# Side-chain swaps in a minibinder against a Puccinia triticina PCI domain-containing protein

The starting design was a 63-residue minibinder of two helices joined by a loop. Its target was a PCI domain-containing protein from the wheat leaf rust fungus Puccinia triticina, and the sequence shown may be just one domain. All structures and binding effects here are computed estimates that only experiments could confirm.

Target: LATATDIAIYTTLCGLAHFDRQQLKDRLIDNLEFRSMLDSEPQLRRILNLFRENKYRGVFEYLKASLPLYQGDLYLAEQTERLMMMIQERAIGQYFGSFSSAQLSKASEVFGWPMDELEQRLVLSICSGHLPAKLDLANAILRAHQPTPRSRLLANVTSSAKKFSMTHRPLSFVLSL

Starting binder: MKKEKIYKFLEDIYEDFFEKFLSELENYDGSDSSSYIYEIEDYIIILIILYKLAKKFRKEMNQ

Modelled complex:
Amino acid sequence: LATATDIAIYTTLCGLAHFDRQQLKDRLIDNLEFRSMLDSEPQLRRILNLFRENKYRGVFEYLKASLPLYQGDLYLAEQTERLMMMIQERAIGQYFGSFSSAQLSKASEVFGWPMDELEQRLVLSICSGHLPAKLDLANAILRAHQPTPRSRLLANVTSSAKKFSMTHRPLSFVLSL
Amino acid sequence: MKKEKIYKFLEDIYEDFFEKFLSELENYDGSDSSSYIYEIEDYIIILIILYKLAKKFRKEMNQ
């Protein structure tokens, strides 16, 4: 069933974007219903396990190869780019979260990204506030750093979230119709 | 195919994110913490995806 395949794909991507290692195991990998969907999608099971093991190279190689398929989905194309950014930001945060400073050349090997792509993605994560760090390009090092609060941006997001909650009812109501 | 079980699985995932989203909104204390911004934005993107999947699946079931 084509829709079951879509559910397997996008639920996996959402999990990679937001679930911790235990949730990935309990909610997806070991969930009885989702596991049966993964049995027909062995590459999705593989990247879930790789992500839990901090083996990000294989995850991002698969996602890069699969991106054209995801961008062809009329209903989800708009969200696909954002979801990929969320996954990379989460992986970046998990990798760098235990270091006060880290060498970019090592990170380039871990993620499988060329240095210029790594730098671009780190800049995006820093500017978005996901990564509390400063980038030292002269020494090719990422240093831990506390970010400044951004009250005006927070107000815009809160307003958008209130609009969303008013227009998108709980799914149980929608599915019952 | 186990369509009722797929509905329940998708519902459980969506409701979990929706409750976490509402909890973030309720626990927002007006601070300038950027972490609230990212949690709220992330939940909205995820909820949109899951909502669209649920509507697509329902429409195919009714055809």

The binder's second helix lay along a largely hydrophobic surface that included target Tyr10, Cys14, His18, Leu83 and Met86. Its first helix reached target Phe19, Arg27 and Phe34 on one side and the target's C-terminal stretch on the other. Each trial made swaps in the parent, meaning the best binder so far, and was compared with it.

## Trial 1: glutamate 11 to lysine, phenylalanine 18 to leucine, phenylalanine 21 to valine

Binder Glu11 rested on target Ser172, binder Phe18 grazed target Phe164 and Pro170, and binder Phe21 lay against target Ala161, Phe164 and Ser165. The calculation disfavored the trio. None of the replacements held a lasting contact. The smaller hydrophobic side chains may have fallen short, though no single swap could be blamed.

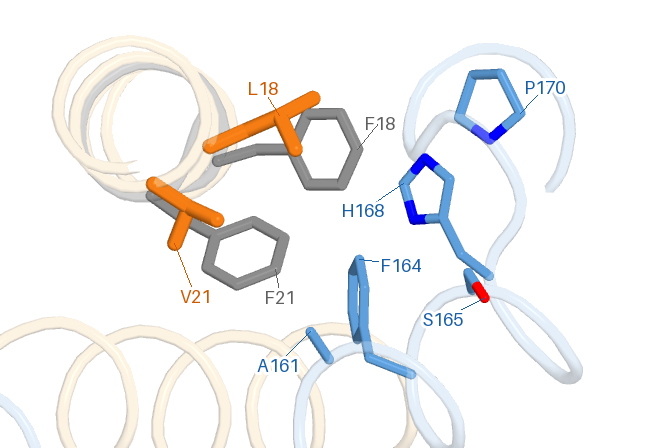
Phenylalanine 21 to valine and phenylalanine 18 to leucine near target Phe164, Ser165 and Pro170, with old side chains gray, new ones orange and target residues blue. In every panel, a dashed line is a polar contact in that particular model; the description keeps to bonds found in a majority of the models.

## Trial 2: phenylalanine 57 to leucine

Near the binder's C-terminus, Phe57 covered target Thr3 and Ile7. With leucine, the modelled interaction got weaker. The same partners remained in reach, so the broad aromatic ring probably covered them better.

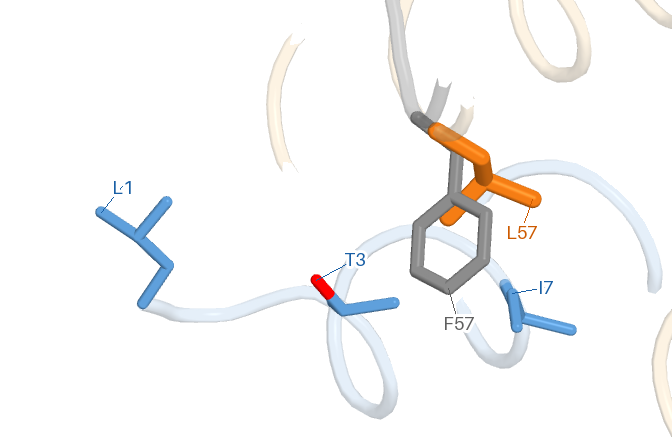
Phenylalanine 57 to leucine beside target Thr3 and Ile7.

## Trial 3: tyrosine 7 to proline

Tyr7, early in the binder's first helix, leaned on target Leu175. The swap was predicted to be deleterious. Proline met target Ile7, Glu33 and Met37 instead. Lacking a backbone amide hydrogen, it may have distorted the helix.

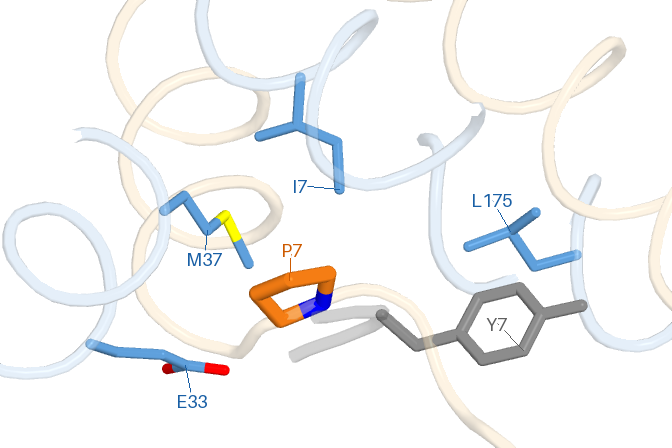
Tyrosine 7 to proline with target Ile7, Glu33, Met37 and Leu175.

## Trial 4: tyrosine 43 to serine, leucine 47 to isoleucine, lysine 59 to proline

In the binder's second helix, Tyr43 touched target His18, Leu47 touched target Phe164, and Lys59 had no regular partner. The set was strongly disfavored by the calculation. Serine hydrogen-bonded to target His18 and isoleucine kept target Phe164, but binder Ile40 and Glu41 lost target Val157. A helix-breaking proline was a plausible cause, although it was not tested alone.

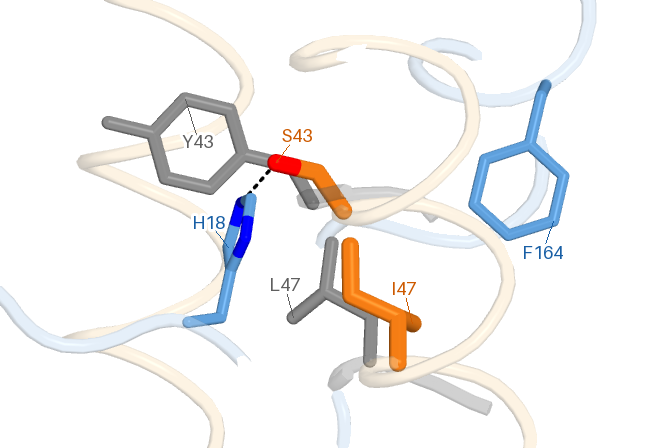
Tyrosine 43 to serine and leucine 47 to isoleucine near target His18 and Phe164.

## Trial 5: glutamate 41 to serine, arginine 58 to lysine, glutamate 60 to arginine

Binder Glu41 lay on target Val157, binder Arg58 hydrogen-bonded to the backbone of target Leu175 and Leu177, and binder Glu60 hydrogen-bonded to target Thr3. The modelled interaction weakened. Lysine preserved the backbone bonds, while the new serine and arginine only brushed the target. Losing the glutamates' contacts may therefore have mattered more.

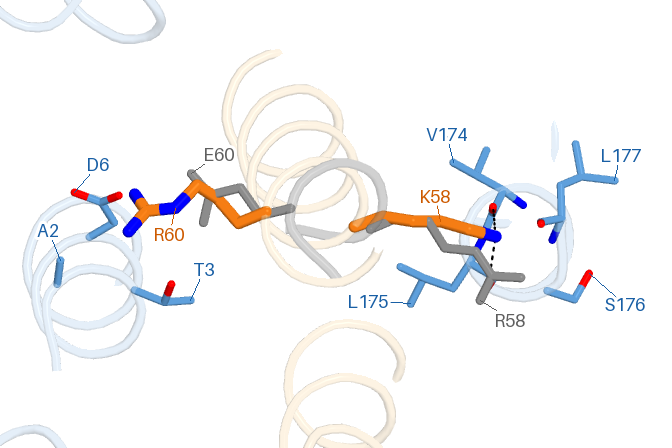
Arginine 58 to lysine and glutamate 60 to arginine near target Thr3, Leu175 and Leu177.

## Trial 6: isoleucine 13 to valine, lysine 20 to arginine, arginine 58 to tyrosine

Binder Ile13 skimmed target Phe19 and Arg27, binder Lys20 sat near the like-charged target Arg27, and binder Arg58 bonded to the target's C-terminal backbone. The combination was predicted to be neutral, so the parent stayed. Valine reached target Thr11, and the charge repulsion remained. Tyrosine rested on target Leu175 without the hydrogen bonds, suggesting that they were dispensable or that another swap compensated.

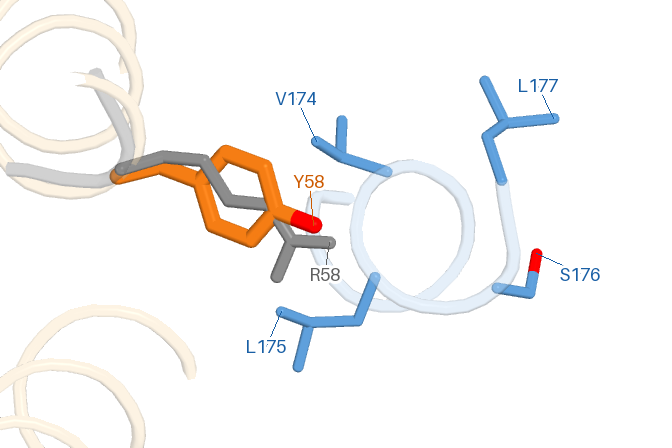
Arginine 58 to tyrosine beside target Val174 through Leu177.

## Trial 7: isoleucine 46 to serine

Midway along the binder's second helix, Ile46 contacted target Cys14, His18 and Met86. The calculation favored serine, and this variant became the parent. Ser46 hydrogen-bonded to target His18, while binder Phe17 and Leu50 gained contact with target Cys14. A small hydroxyl side chain probably satisfied the histidine and let its neighbors settle closer.

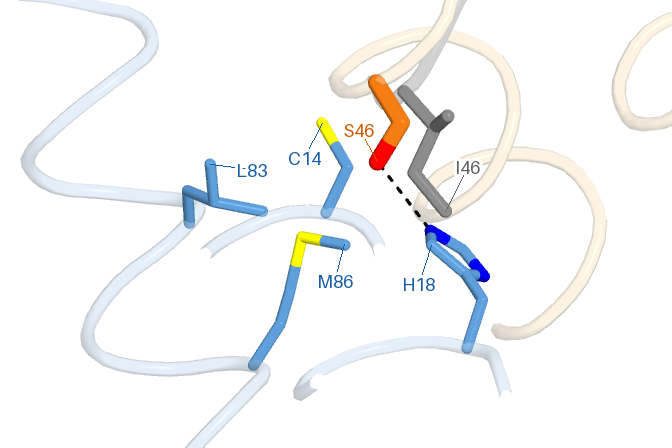
Isoleucine 46 to serine among target Cys14, His18, Leu83 and Met86.

## Trial 8: lysine 52 to histidine

Binder Lys52 lay along target Tyr75 and Leu76, hydrogen-bonding to the Tyr75 backbone and to target Gln79. The modelled interaction got stronger, and the swap was carried forward. His52 kept both loop neighbors and bonded to target Asp73, while binder Asp42 gained a salt bridge with target Arg82. The compact ring may have fitted this loop better than a flexible chain.

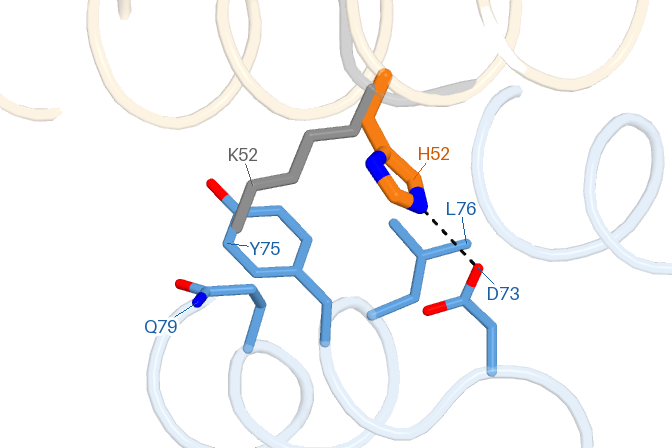
Lysine 52 to histidine with target Asp73, Tyr75, Leu76 and Gln79.

## Trial 9: phenylalanine 21 to lysine, serine 31 to aspartate, serine 35 to lysine

Binder Phe21 rested on target Phe164 and Ser165. Ser31, in the binder's loop, grazed target Leu154, and binder Ser35 grazed target Ser128 and Gly129. These swaps were predicted to be strongly deleterious. The variant could not be placed reliably on the target, so its contacts offered no explanation.

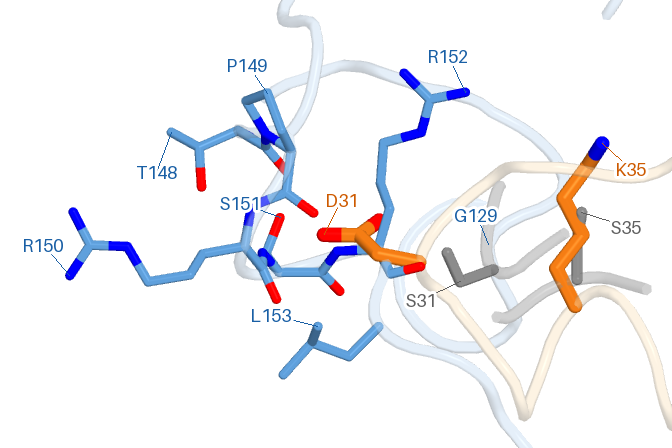
Serine 31 to aspartate and serine 35 to lysine, overlaid on the parent's pose near target Gly129 and Thr148 through Leu153.

## Trial 10: glutamate 15 to isoleucine, tyrosine 43 to valine, isoleucine 44 to serine

Binder Glu15 hydrogen-bonded to the backbone of target Leu171, binder Tyr43 touched target His18, and binder Ile44 lay against target Ala161 and Phe164. Together the swaps were predicted to be beneficial, and all three entered the parent. Ile15 only brushed target Leu171, Val43 kept target His18, and Ser44 had no lasting partner. The binder also repositioned, bringing its Tyr14, Asp16 and Lys20 against target Val174, Phe19 and His18, respectively. The gain may have come from this new seating, with no one swap isolated as its cause.

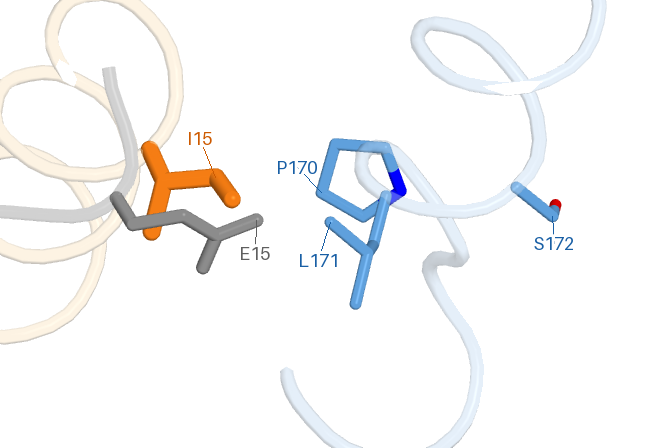
Glutamate 15 to isoleucine near target Pro170, Leu171 and Ser172.

## Trial 11: lysine 2 to arginine

Lys2, at the binder's N-terminus, made no persistent target contact. The modelled interaction was essentially unchanged, and the swap was not kept. Arginine hydrogen-bonded to target Ser36, but a bond at the rim, competing with water, was probably worth little.

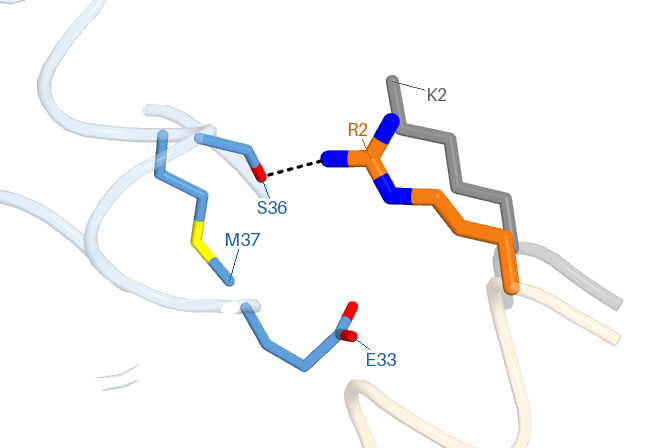
Lysine 2 to arginine near target Glu33, Ser36 and Met37.

## Trial 12: isoleucine 49 to serine

Binder Ile49 nestled among target Tyr10, Cys14, Leu76, Gln79 and Leu83. The calculation strongly disfavored the swap. Serine made only glancing contacts with the last three, the binder moved, and the salt bridge from binder Asp42 disappeared. A small polar group likely left this hydrophobic pocket underfilled.

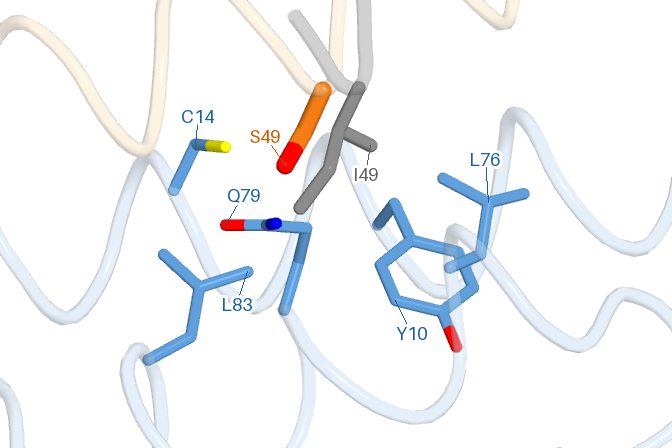
Isoleucine 49 to serine among target Tyr10, Cys14, Leu76, Gln79 and Leu83.

## Trial 13: serine 35 to lysine

Near the start of the binder's second helix, Ser35 lightly touched target Ser128 and Gly129. The modelled interaction became much weaker. Lysine found no stable partner, and the contacts did not explain so large an effect. This swap alone might have accounted for the result of trial 9.

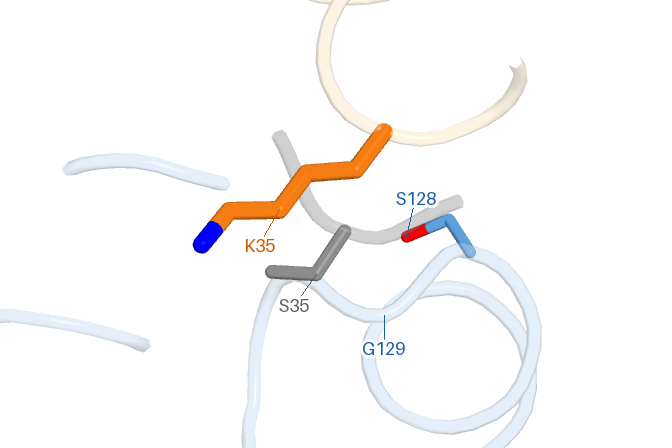
Serine 35 to lysine beside target Ser128 and Gly129.

## Trial 14: aspartate 42 to glutamine

Binder Asp42 formed a salt bridge with target Arg82, touched target Met86 and hydrogen-bonded through its backbone to target His18. Glutamine was predicted to be strongly deleterious. It kept the latter two interactions and bonded to target Glu89, but the salt bridge was gone. The negative charge appeared to be what counted.

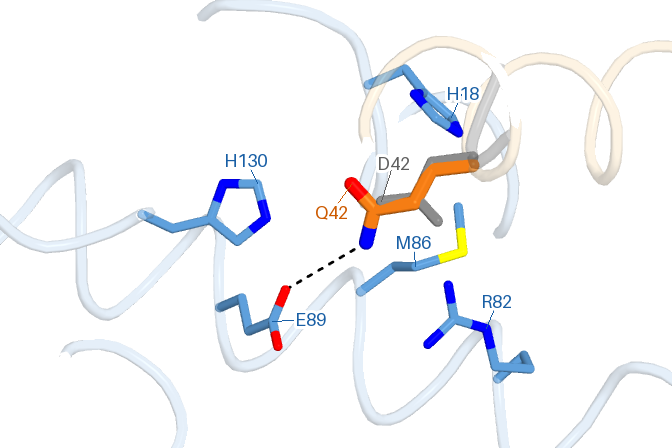
Aspartate 42 to glutamine, with the parent overlaid on the new pose, near target His18, Arg82, Met86 and Glu89.

## Trial 15: lysine 2 to arginine, lysine 20 to methionine, serine 34 to isoleucine

Binder Lys2 and Ser34 had no regular partners, while binder Lys20 touched target His18 close to the like-charged target Arg90. The calculation showed no clear preference, leaving the parent in place. Arginine paired with target Glu33 and Ser36, methionine lay on target His18 and Phe19, and isoleucine remained free. Relieving the repulsion apparently offered little, unless another swap offset it.

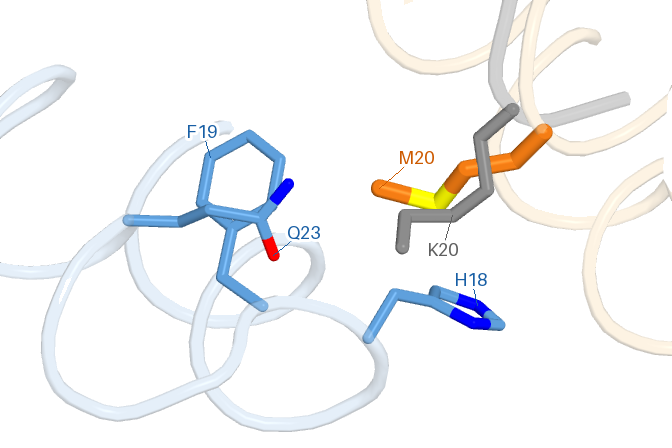
Lysine 20 to methionine near target His18, Phe19 and Gln23.

## Trial 16: serine 35 to lysine, isoleucine 45 to leucine, isoleucine 49 to valine

Binder Ser35 grazed target Ser128 and Gly129, binder Ile45 lay on target Gln79, Arg82 and Met86, and binder Ile49 filled the pocket beside target Tyr10. The set was heavily disfavored by the calculation. The binder shifted, leucine exchanged target Gln79 for Leu83, and valine lost target Leu76 and Leu83. Since lysine 35 was already costly alone in the predictions, the two conservative swaps could not be judged.

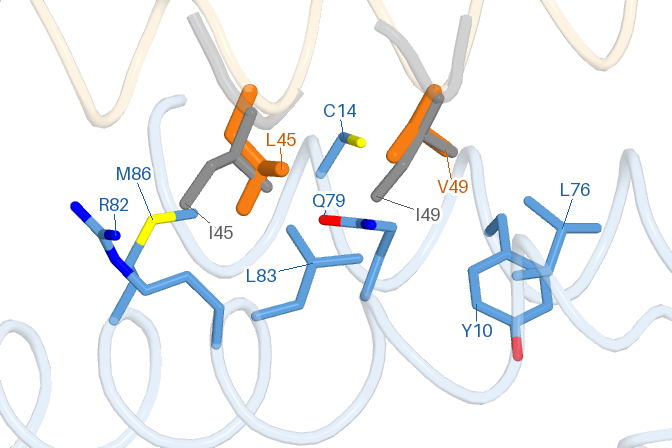
Isoleucine 49 to valine and isoleucine 45 to leucine near target Tyr10, Leu76, Gln79, Leu83 and Met86.

## Trial 17: lysine 5 to arginine

In the binder's first helix, Lys5 lay against target Glu33. The swap was predicted to be neutral and was set aside. Arginine added a salt bridge to that glutamate, probably too exposed to contribute much.

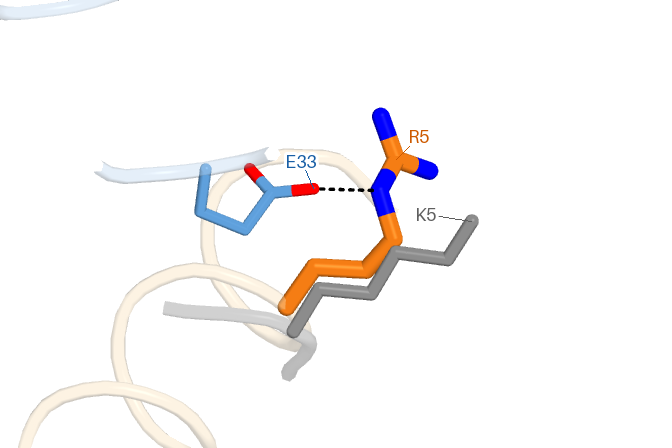
Lysine 5 to arginine beside target Glu33.

## Trial 18: aspartate 16 to valine

Binder Asp16 touched target Phe19 and formed a salt bridge with target Arg27. The modelled interaction stayed about the same, so aspartate was retained. Valine rested against both residues, and its nonpolar contact may have made up for the lost charge pair.

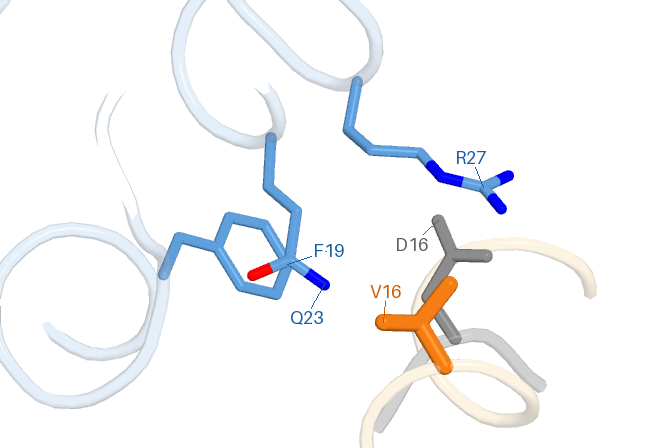
Aspartate 16 to valine near target Phe19 and Arg27.

## Trial 19: lysine 3 to arginine, phenylalanine 17 to isoleucine, tyrosine 38 to valine

Binder Lys3 had no lasting partner, binder Phe17 contacted target Cys14, His18 and Phe19, and binder Tyr38 touched target Ser128. The modelled interaction got far weaker. Arginine stayed free, isoleucine lost target Cys14, and valine lost its hold on the target. The binder moved, and its Asp42 no longer bonded to target His18. Removing either aromatic ring could have been responsible.

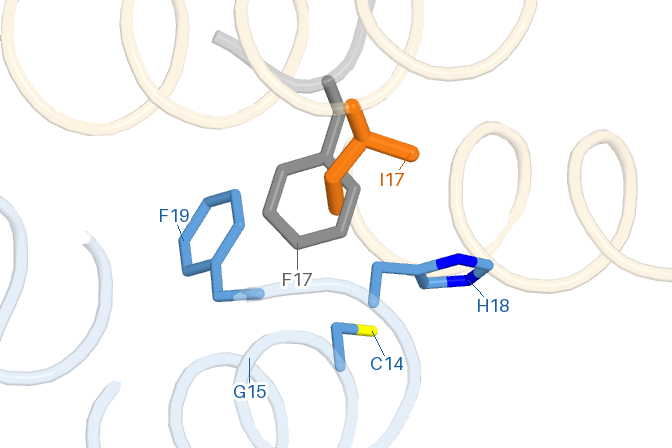
Phenylalanine 17 to isoleucine near target Cys14, His18 and Phe19.

## The final design

The best design came from trial 10. It carried isoleucine 46 to serine, lysine 52 to histidine, glutamate 15 to isoleucine, tyrosine 43 to valine and isoleucine 44 to serine. Its predicted binding was far stronger than that of the starting design, and its interface was modelled with confidence.

Final binder: MKKEKIYKFLEDIYIDFFEKFLSELENYDGSDSSSYIYEIEDVSISLIILYHLAKKFRKEMNQ

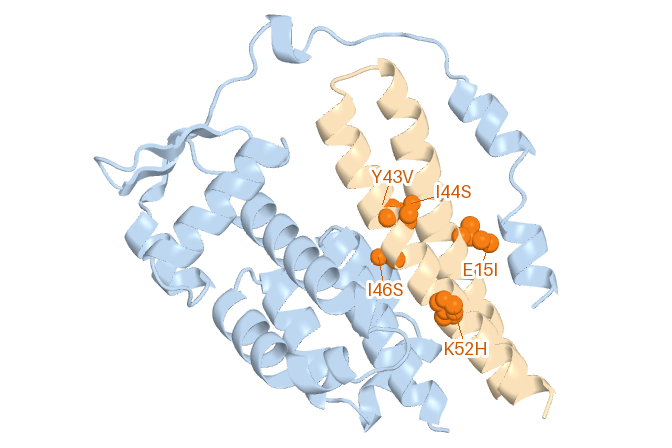
The whole final complex, with the target pale blue, the binder pale orange and side chains that differ from the start as orange spheres.

## What this target wants from a binder

The predictions favor a second helix that matches the target point by point. Binder position 49 suits a bulky hydrophobic side chain such as isoleucine, in the pocket around target Tyr10, Leu76 and Leu83. Binder position 46 suits a small hydrogen-bonding one beside target His18, and position 42 an acid facing target Arg82. Histidine is preferred to lysine at binder position 52, against target Tyr75, and phenylalanine to leucine at position 57, over target Thr3 and Ile7.

Binder Ile15, Val43 and Ser44 are supported only as a group. The aromatic rings at binder positions 17, 18, 21 and 38 seem worth keeping, though they too were changed only in combinations.

The calculations argue against proline within the binder's helices, lysine at position 35, serine at position 49 and loss of the charge at position 42. Extra polar contacts from binder positions 2 and 5 brought no clear predicted gain, and position 16 accepted either aspartate or valine.